Researcher: The target is the YlmC/YmxH family sporulation protein from Caldibacillus debilis: MYFFQLQAKEIINMTDGRRLGVVVDLDIEPESGKIKSLIVRKRFSLRNRKDGKEEYVIPWSGILKIGEDVLFVRLNDGGKRKI

The starting antibody Fv, numbered sequentially along each chain, is: VH: EVQLQESGPSLVKPSQTLSLTCSVTGDVDFNMIWSWIRKFPGNKLEYMGYINYLGRTAYHPSLKSRISITRDTSKNQYYLQLNSVTTEDTATYYCASLREGVWGAGTTVTVSS VL: DIVLTQSPATLSVTPGDSVSLSCRASQSILIALHWYQQKSHESPRLLIKYAKSLMSGIPSRFSGSGSGTDFTLSINSVETEDFGMYFCQQSLEHPRTFGGGTKLEIK

Computed backbone of the complex, before any changes:
């Protein structure tokens, strides 16, 4: 799976159905090359970045299902952070 | 927000190819996915397929041999071709943004001799 | 294909009644279930995404619930503008499929 395909998916919190946004960055562990976390923001629109200040750090282990156009996650408390 | 409008012939003869155009305006994001859906007489809806931002398509298995979805991104236009139509292809055809759930007004196509 | 079964096929009510519309999936679709409204001579309107997330501009009298295989759309105090067709749609697996619809009509 290419990163651009991952960025196309909508990130949904399984417990409440909240639309968390889309993947904007990855936290990669350099020694192993494994993806540690997804960095997710509510908006990806390049035309308007006003709503992109809230971001979620979602551990790879927090992914419950990888679908064609959706990625279901379970947020733990403290997964949300403001920039 | 996006706006979608379908256009094409309202009457197509059996065995011909049905060709429709979806014209998209408004606040279009590069990663939007464009789909075609049809509603048969009797209110049955069928998801026909989509084209994504990479130009990759996915089609309903029952249509796979007859359907083609293409695009012209410079025009924000998305095209449906359905080959070898029969009277059972008579329906109202919609284009829609897949994830946003915004639909066009629809265009009714009758397949009749 | 995932089959979505909506019930009842027709629901006749008086404005002010509260109603529930059912959608049942042939296999688990997690929360990948969406609700549309279609009035006569209009395009479908997305009401709810992912079982319970109300779309912007949709009145708060609409709500959704459920997960897995059983889903419900509820309308608290039906208004005259609410009459029409209601469809559920799943997006977990290809091909995406729709339910057969429920017609909400005036009694």
């Amino acid at each position: 799976m290419y990163f651009f395909q991952l960025q196309a998916k909508e990130i949904i919190n399984m417990t409440d159905g909240r639309r968390l946004g889309v993947v904007v960055d990855l936290d990669i562990e350099p020694e192993s090359g494994k993806i540690k976390s997804l960095i997710v923001r509510k908006r990806f629109s390049l035309r308007n970045r006003k709503d992109g200040k809230e971001e979620y750090v979602i551990p790879w282990s927090g992914i419950l299902k990888i679908g064609e156009d959706v990625l279901f996650v379970r947020l733990n408390d403290g997964g949300k952070r403001k920039i | 927000e996006v706006q979608l409008q379908e256009s094409g012939p309202s009457l197509v003869k059996p065995s011909q190819t049905l060709s429709l155009t979806c014209s998209v305006t408004g606040d279009v994001d590069f990663n939007m996915i464009w789909s075609w859906i049809r509603k048969f007489p009797g209110n049955k809806l069928e998801y026909m397929g989509y084209i994504n931002y990479l130009g990759r398509t996915a089609y309903h298995p029952s249509l796979k041999s007859r359907i083609s979805i293409t695009r012209d991104t410079s025009k924000n236009q998305y095209y449906l071709q359905l080959n070898s139509v029969t009277t059972e292809d008579t329906a109202t055809y919609y284009c829609a943004s897949l994830r946003e759930g915004v639909w066009g007004a629809g265009t009714t196509v009758t397949v009749s001799s | 294909d995932i089959v979505l079964t909506q019930s009842p096929a027709t629901l006749s009510v008086t404005p002010g009644d509260s109603v529930s519309l059912s959608c049942r999936a042939s296999q688990s679709i997690l929360i990948a279930l969406h609700w549309y409204q279609q009035k006569s001579h209009e395009s479908p309107r997305l009401l709810i995404k992912y079982a319970k997330s109300l779309m912007s501009g949709i009145p708060s009298r609409f709500s959704g619930s459920g997960s897995g295989t059983d889903f419900t759309l509820s309308i608290n105090s039906v208004e005259t503008e609410d009459f029409g067709m209601y469809f559920c749609q799943q997006s977990l697996e290809h091909p995406r499929t729709f339910g057969g619809g429920t017609k909400l009509e005036i009694k």

Modeller: All structures and binding changes here are computed predictions, not laboratory measurements.

Researcher: Does the heavy-chain F30L variant hold on to the target more tightly?

Modeller: Seemingly not; its predicted grip stays similar. Leucine at this CDR-H1 position rests against target F44 as phenylalanine does, suggesting the ring is dispensable. The starting design remains the current lead.

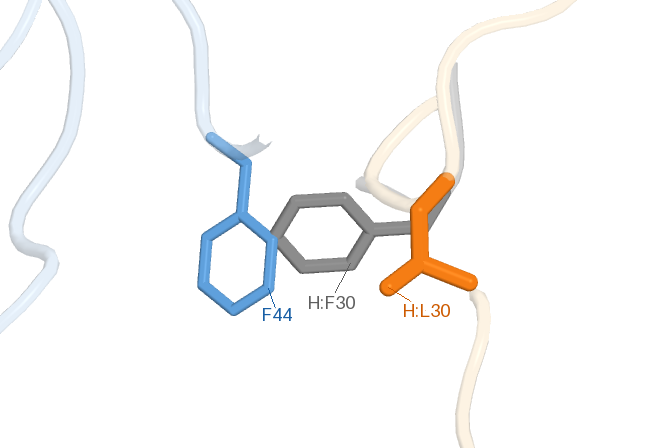
Heavy-chain F30L near target F44, with the old binder laid onto the new pose, the old side chain gray, the new one orange and target residues blue. The close-ups each come from a single predicted structure, whose polar contacts are dashed; the text goes by what most predictions agree on, which may be fewer bonds.

Researcher: If the binder carries light-chain K52M and S53A, does binding get stronger?

Modeller: Yes, it is predicted to strengthen, and both CDR-L2 substitutions are kept. Methionine lies against target D16 as lysine does. Alanine gives up serine's hydrogen bond to the target G17 backbone, while light-chain Y50 settles against that glycine. The loop may fit more snugly, but neither substitution can take the credit alone.

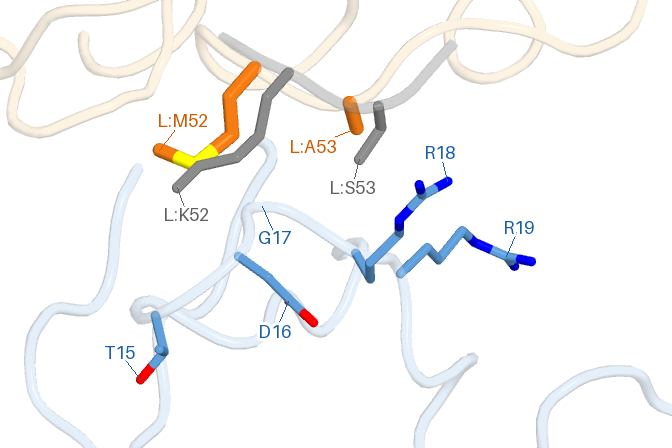
Light-chain K52M and S53A beside target T15 to R19.

Researcher: Compared with the current lead, does heavy-chain L98F with light-chain I31L improve binding?

Modeller: No, predicted binding declines, so both are dropped. In CDR-H3, phenylalanine makes fuller contact with target D69, while the CDR-L1 leucine still meets target M14 and F72. Light-chain Y50 loses its contact with target G17, and light-chain K49 approaches the similarly positive target R19, either of which might contribute.

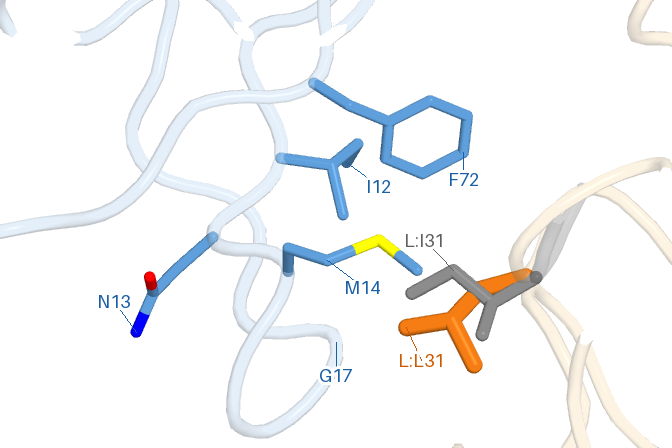
Light-chain I31L near target M14 and F72.

Researcher: True or false: heavy-chain Y53Q with light-chain Y50G costs some binding.

Modeller: True, the predicted loss is large, and the binder cannot be placed reliably. Heavy-chain Y53 only grazes target F4, but light-chain Y50 hydrogen-bonds to target E10 and covers target I12, G17, V70 and F72. Removing that ring is the likelier cause. Neither substitution stays.

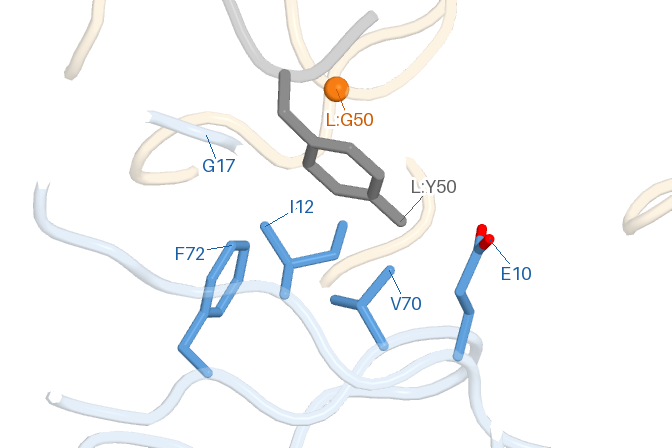
Light-chain Y50G with target E10, I12, G17, V70 and F72.

Researcher: Is light-chain S91I with R96T worth pursuing?

Modeller: Not for binding, which is modelled as about unchanged, so the current lead stands. In CDR-L3, isoleucine only brushes target V70, much like serine. Threonine loses arginine's salt bridge to target D69, hinting that this bridge adds little here.

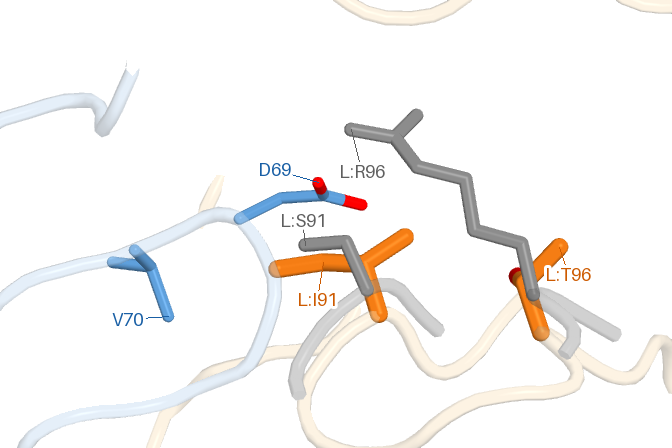
Light-chain S91I and R96T near target D69 and V70.

Researcher: Is heavy-chain F30V with light-chain A32F bad news for binding?

Modeller: Yes, predicted binding suffers badly, with no dependable pose, and the pair is discarded. Heavy-chain F30 has no stable contact in the current lead, whereas light-chain A32 sits against target F72. A bulky ring probably crowds that spot.

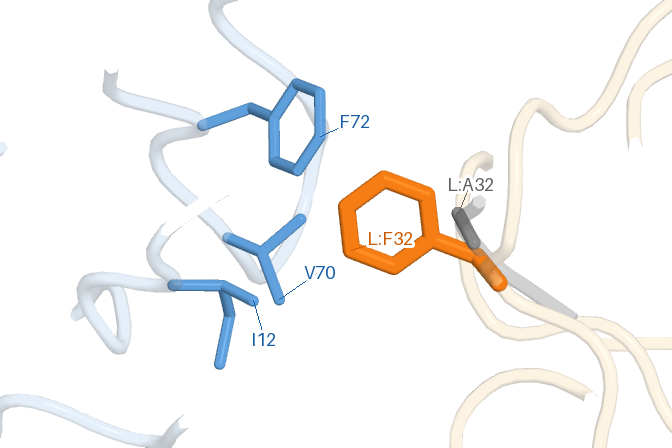
Light-chain A32F near target I12, V70 and F72.

Researcher: Does the variant with light-chain E93R and H94R hold on more tightly?

Modeller: Seemingly yes, by the prediction, and it becomes the current lead. Histidine only skims target E68; light-chain R94 lies against it, makes a backbone hydrogen bond to it and forms a salt bridge with target D69. Heavy-chain Y50 also gains a hydrogen bond to that aspartate. Positive charge plausibly suits this acidic loop. Light-chain R93 lands near the like-charged target K65, and its own effect is unclear.

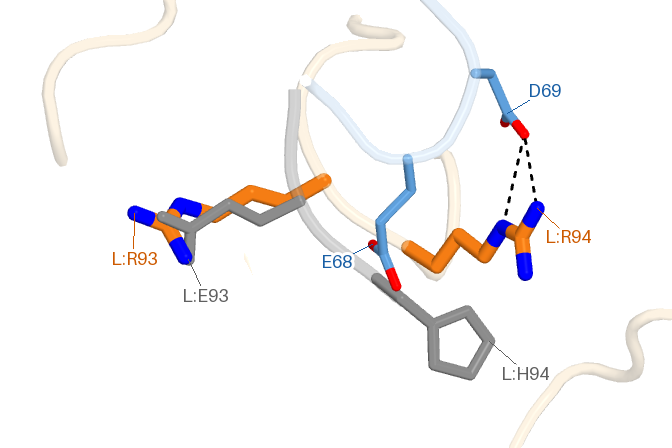
Light-chain H94R and E93R with target E68 and D69.

Researcher: With light-chain L30Q and Y50I, does binding get stronger?

Modeller: No, it is expected to weaken sharply, with no trustworthy placement, so neither is kept. Polar glutamine replaces a leucine nestled against target M14, K65 and F72, while isoleucine cannot supply tyrosine's hydrogen bond to target E10. Either could be responsible.

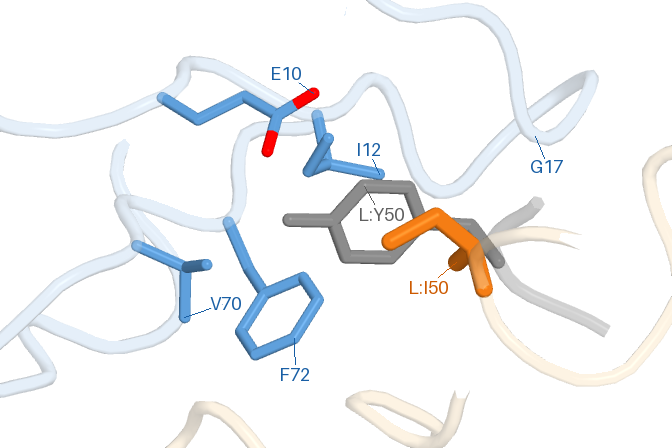
Light-chain Y50I with target E10, I12, G17, V70 and F72.

Researcher: Against the current lead, does heavy-chain D29Q with light-chain Y50M improve binding?

Modeller: No, computed binding declines, and the pair is set aside. Glutamine loses a salt bridge to target R43. Methionine still touches target I12, G17 and F72, but loses target V70 and the hydrogen bond to target E10. A flexible hydrophobic side chain seems only a partial stand-in for tyrosine.

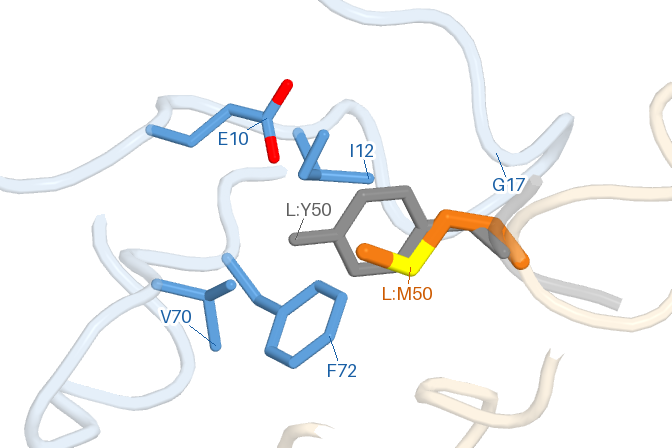
Light-chain Y50M with target E10, I12, G17, V70 and F72.

Researcher: True or false: light-chain M52N costs some binding.

Modeller: True, binding is predicted to fall, so methionine stays. It lies along target D16, which the shorter, polar asparagine hardly reaches. This single substitution suggests that reach or nonpolar surface matters here.

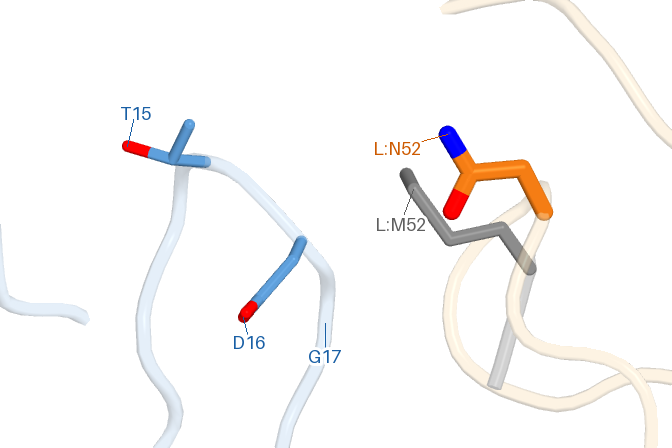
Light-chain M52N beside target T15, D16 and G17.

Researcher: Is light-chain I31K with R93I worth pursuing?

Modeller: No, it is predicted to bind far worse, and its pose is uncertain. Losing light-chain R93 removes a like charge near target K65, which seems unlikely to hurt so much. The stronger suspect is lysine, bringing charge where isoleucine meets the hydrophobic target M14 and F72.

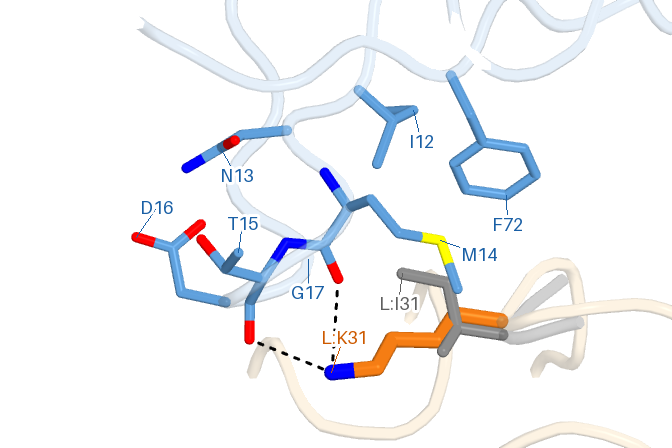
Light-chain I31K near target I12 to G17 and F72.

Researcher: Is light-chain Y50R with R93S bad news?

Modeller: Yes, modelled binding suffers severely, with no reliable pose, and both are rejected. Arginine could in principle pair with target E10, but probably suits target I12, V70 and F72 much less than tyrosine's ring does. This step also removes light-chain R93 from near target K65, so the blame cannot be separated.

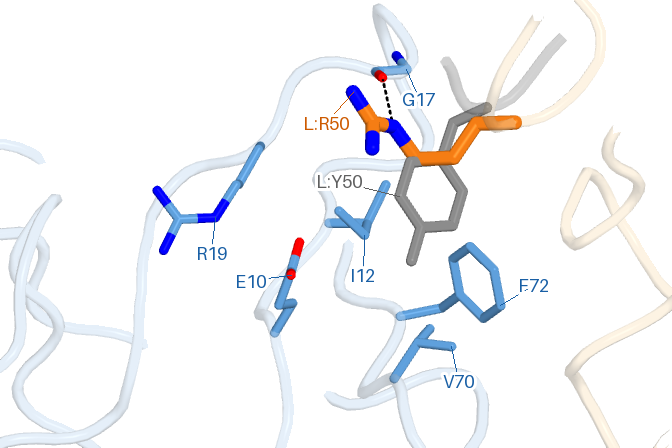
Light-chain Y50R with target E10, I12, R19, V70 and F72.

Researcher: Does heavy-chain V28D with light-chain L54E tighten the grip?

Modeller: Seemingly yes; predicted binding improves, and both join the current lead. Valine has no lasting contact, whereas aspartate gives CDR-H1 a salt bridge to target R47. Heavy-chain M32 also meets target V22, heavy-chain Y50 leans on target D69, and heavy-chain Y53 hydrogen-bonds to the target Q7 backbone. Light-chain position 54 has no stable contact before or after, so contacts reveal no role for it.

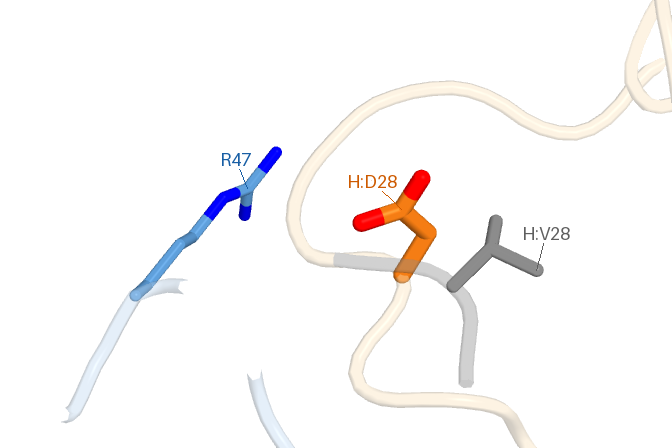
Heavy-chain V28D near target R47.

Researcher: If the binder carries heavy-chain Y50L and Y53V, does binding strengthen?

Modeller: No, it is predicted to weaken instead, so both CDR-H2 tyrosines stay. Leucine scarcely reaches target D69, and valine touches target F4 rather than target Q7. Both tyrosines' hydrogen bonds disappear, and the smaller nonpolar replacements apparently do not compensate.

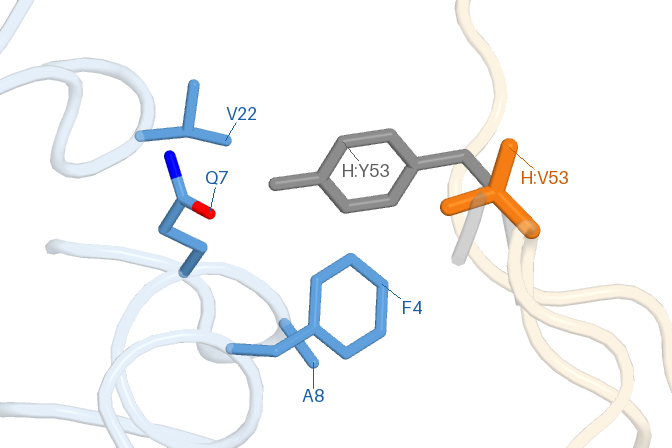
Heavy-chain Y53V with target F4, Q7, A8 and V22.

Researcher: Does heavy-chain D28T improve on the current lead?

Modeller: No, predicted binding declines, and aspartate is retained. Neutral threonine loses the salt bridge and only grazes target R47 and R49. The other heavy-chain contacts that arrive with aspartate vanish too. With light-chain E54 unchanged, this supports a role for the heavy-chain negative charge itself.

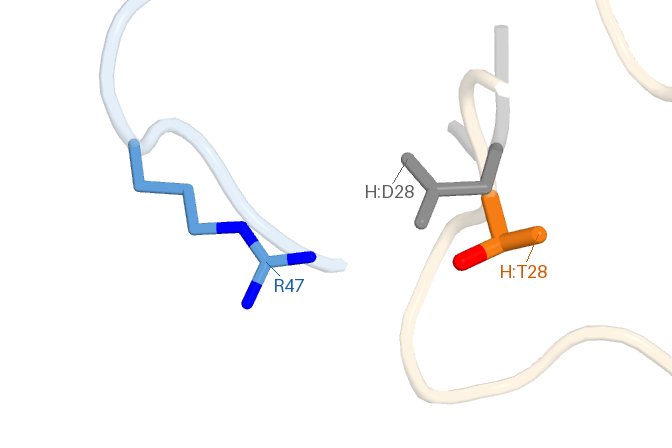
Heavy-chain D28T near target R47.

Researcher: True or false: light-chain I31W costs some binding.

Modeller: True, the computed loss is large, and no convincing pose emerges. Isoleucine, which stays, fits against target M14 and F72. Tryptophan is also hydrophobic, but probably too big.

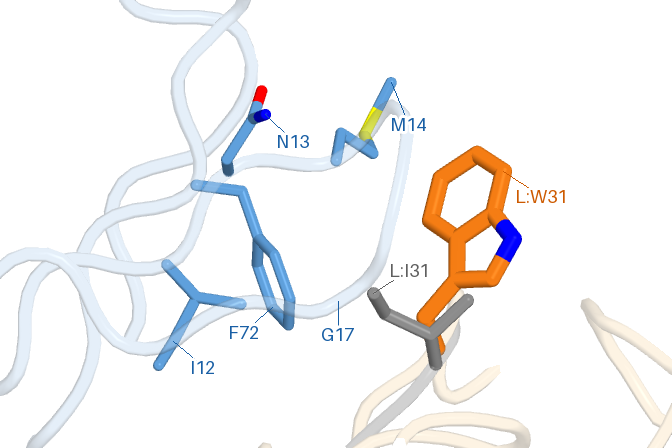
Light-chain I31W near target M14 and F72.

Researcher: Is heavy-chain R56W with light-chain A32F worth pursuing?

Modeller: No, it is expected to bind far worse. Tryptophan extends arginine's contact with target F4 to target Q5 and A8, and phenylalanine spreads beyond target F72 to target K65, I66, G67 and V70. But the pose shifts, and light-chain L30 loses target M14, K65 and F72. Both steps containing light-chain A32F fare badly, suggesting its bulk displaces the binder.

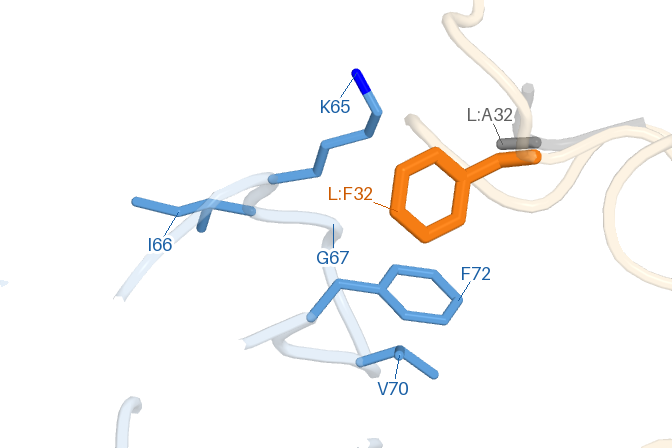
Light-chain A32F with target K65, I66, G67, V70 and F72, the old binder laid onto the new pose.

Researcher: Is light-chain R96Y bad news for binding?

Modeller: No, good news: predicted binding rises, and tyrosine is kept. A hydrogen bond replaces the salt bridge to target D69. Heavy-chain N31 takes over from heavy-chain M32 against target V22, while heavy-chain Y53 loses its backbone hydrogen bond. These contacts do not clearly explain the gain; perhaps light-chain R94 already supplies enough positive charge.

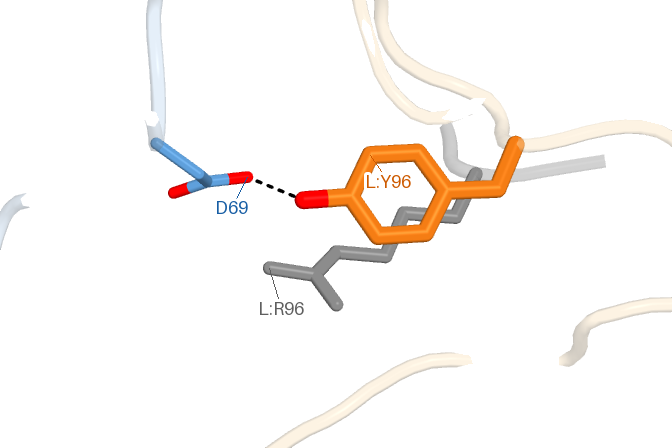
Light-chain R96Y near target D69.

Researcher: Which design is best overall?

Modeller: It carries heavy-chain V28D and light-chain K52M, S53A, L54E, E93R, H94R and R96Y. It is predicted to bind far better than the start, with moderate confidence in the interface: VH: EVQLQESGPSLVKPSQTLSLTCSVTGDDDFNMIWSWIRKFPGNKLEYMGYINYLGRTAYHPSLKSRISITRDTSKNQYYLQLNSVTTEDTATYYCASLREGVWGAGTTVTVSS VL: DIVLTQSPATLSVTPGDSVSLSCRASQSILIALHWYQQKSHESPRLLIKYAMAEMSGIPSRFSGSGSGTDFTLSINSVETEDFGMYFCQQSLRRPYTFGGGTKLEIK

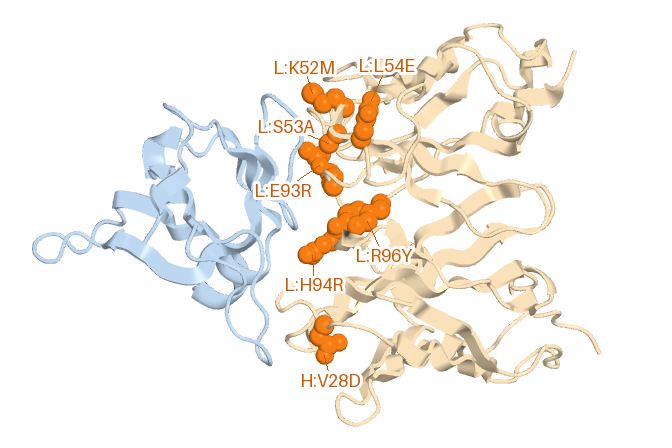
The final complex, with the target pale blue, the binder pale orange and side chains differing from the start as orange spheres.

Researcher: What does this target want from a binder?

Modeller: The predictions favor closely fitted hydrophobic cover over target I12, M14, V70 and F72. That means light-chain L30 and I31, a small residue at light-chain 32, and light-chain Y50, whose hydroxyl joins light-chain K49 in engaging target E10. Light-chain M52 reaches the neighboring target D16.

At target E68 and D69, they favor a positive light-chain R94 with hydrogen-bonding tyrosines at light-chain 96 and heavy-chain 50. They also favor aspartate at heavy-chain 28, although its bridge to target R47 is not a clear feature of the final model, and keeping heavy-chain Y53 near target A8.

They argue against replacing light-chain Y50, adding bulk or charge at light-chain 31, enlarging light-chain A32, or putting a short polar residue at light-chain 52.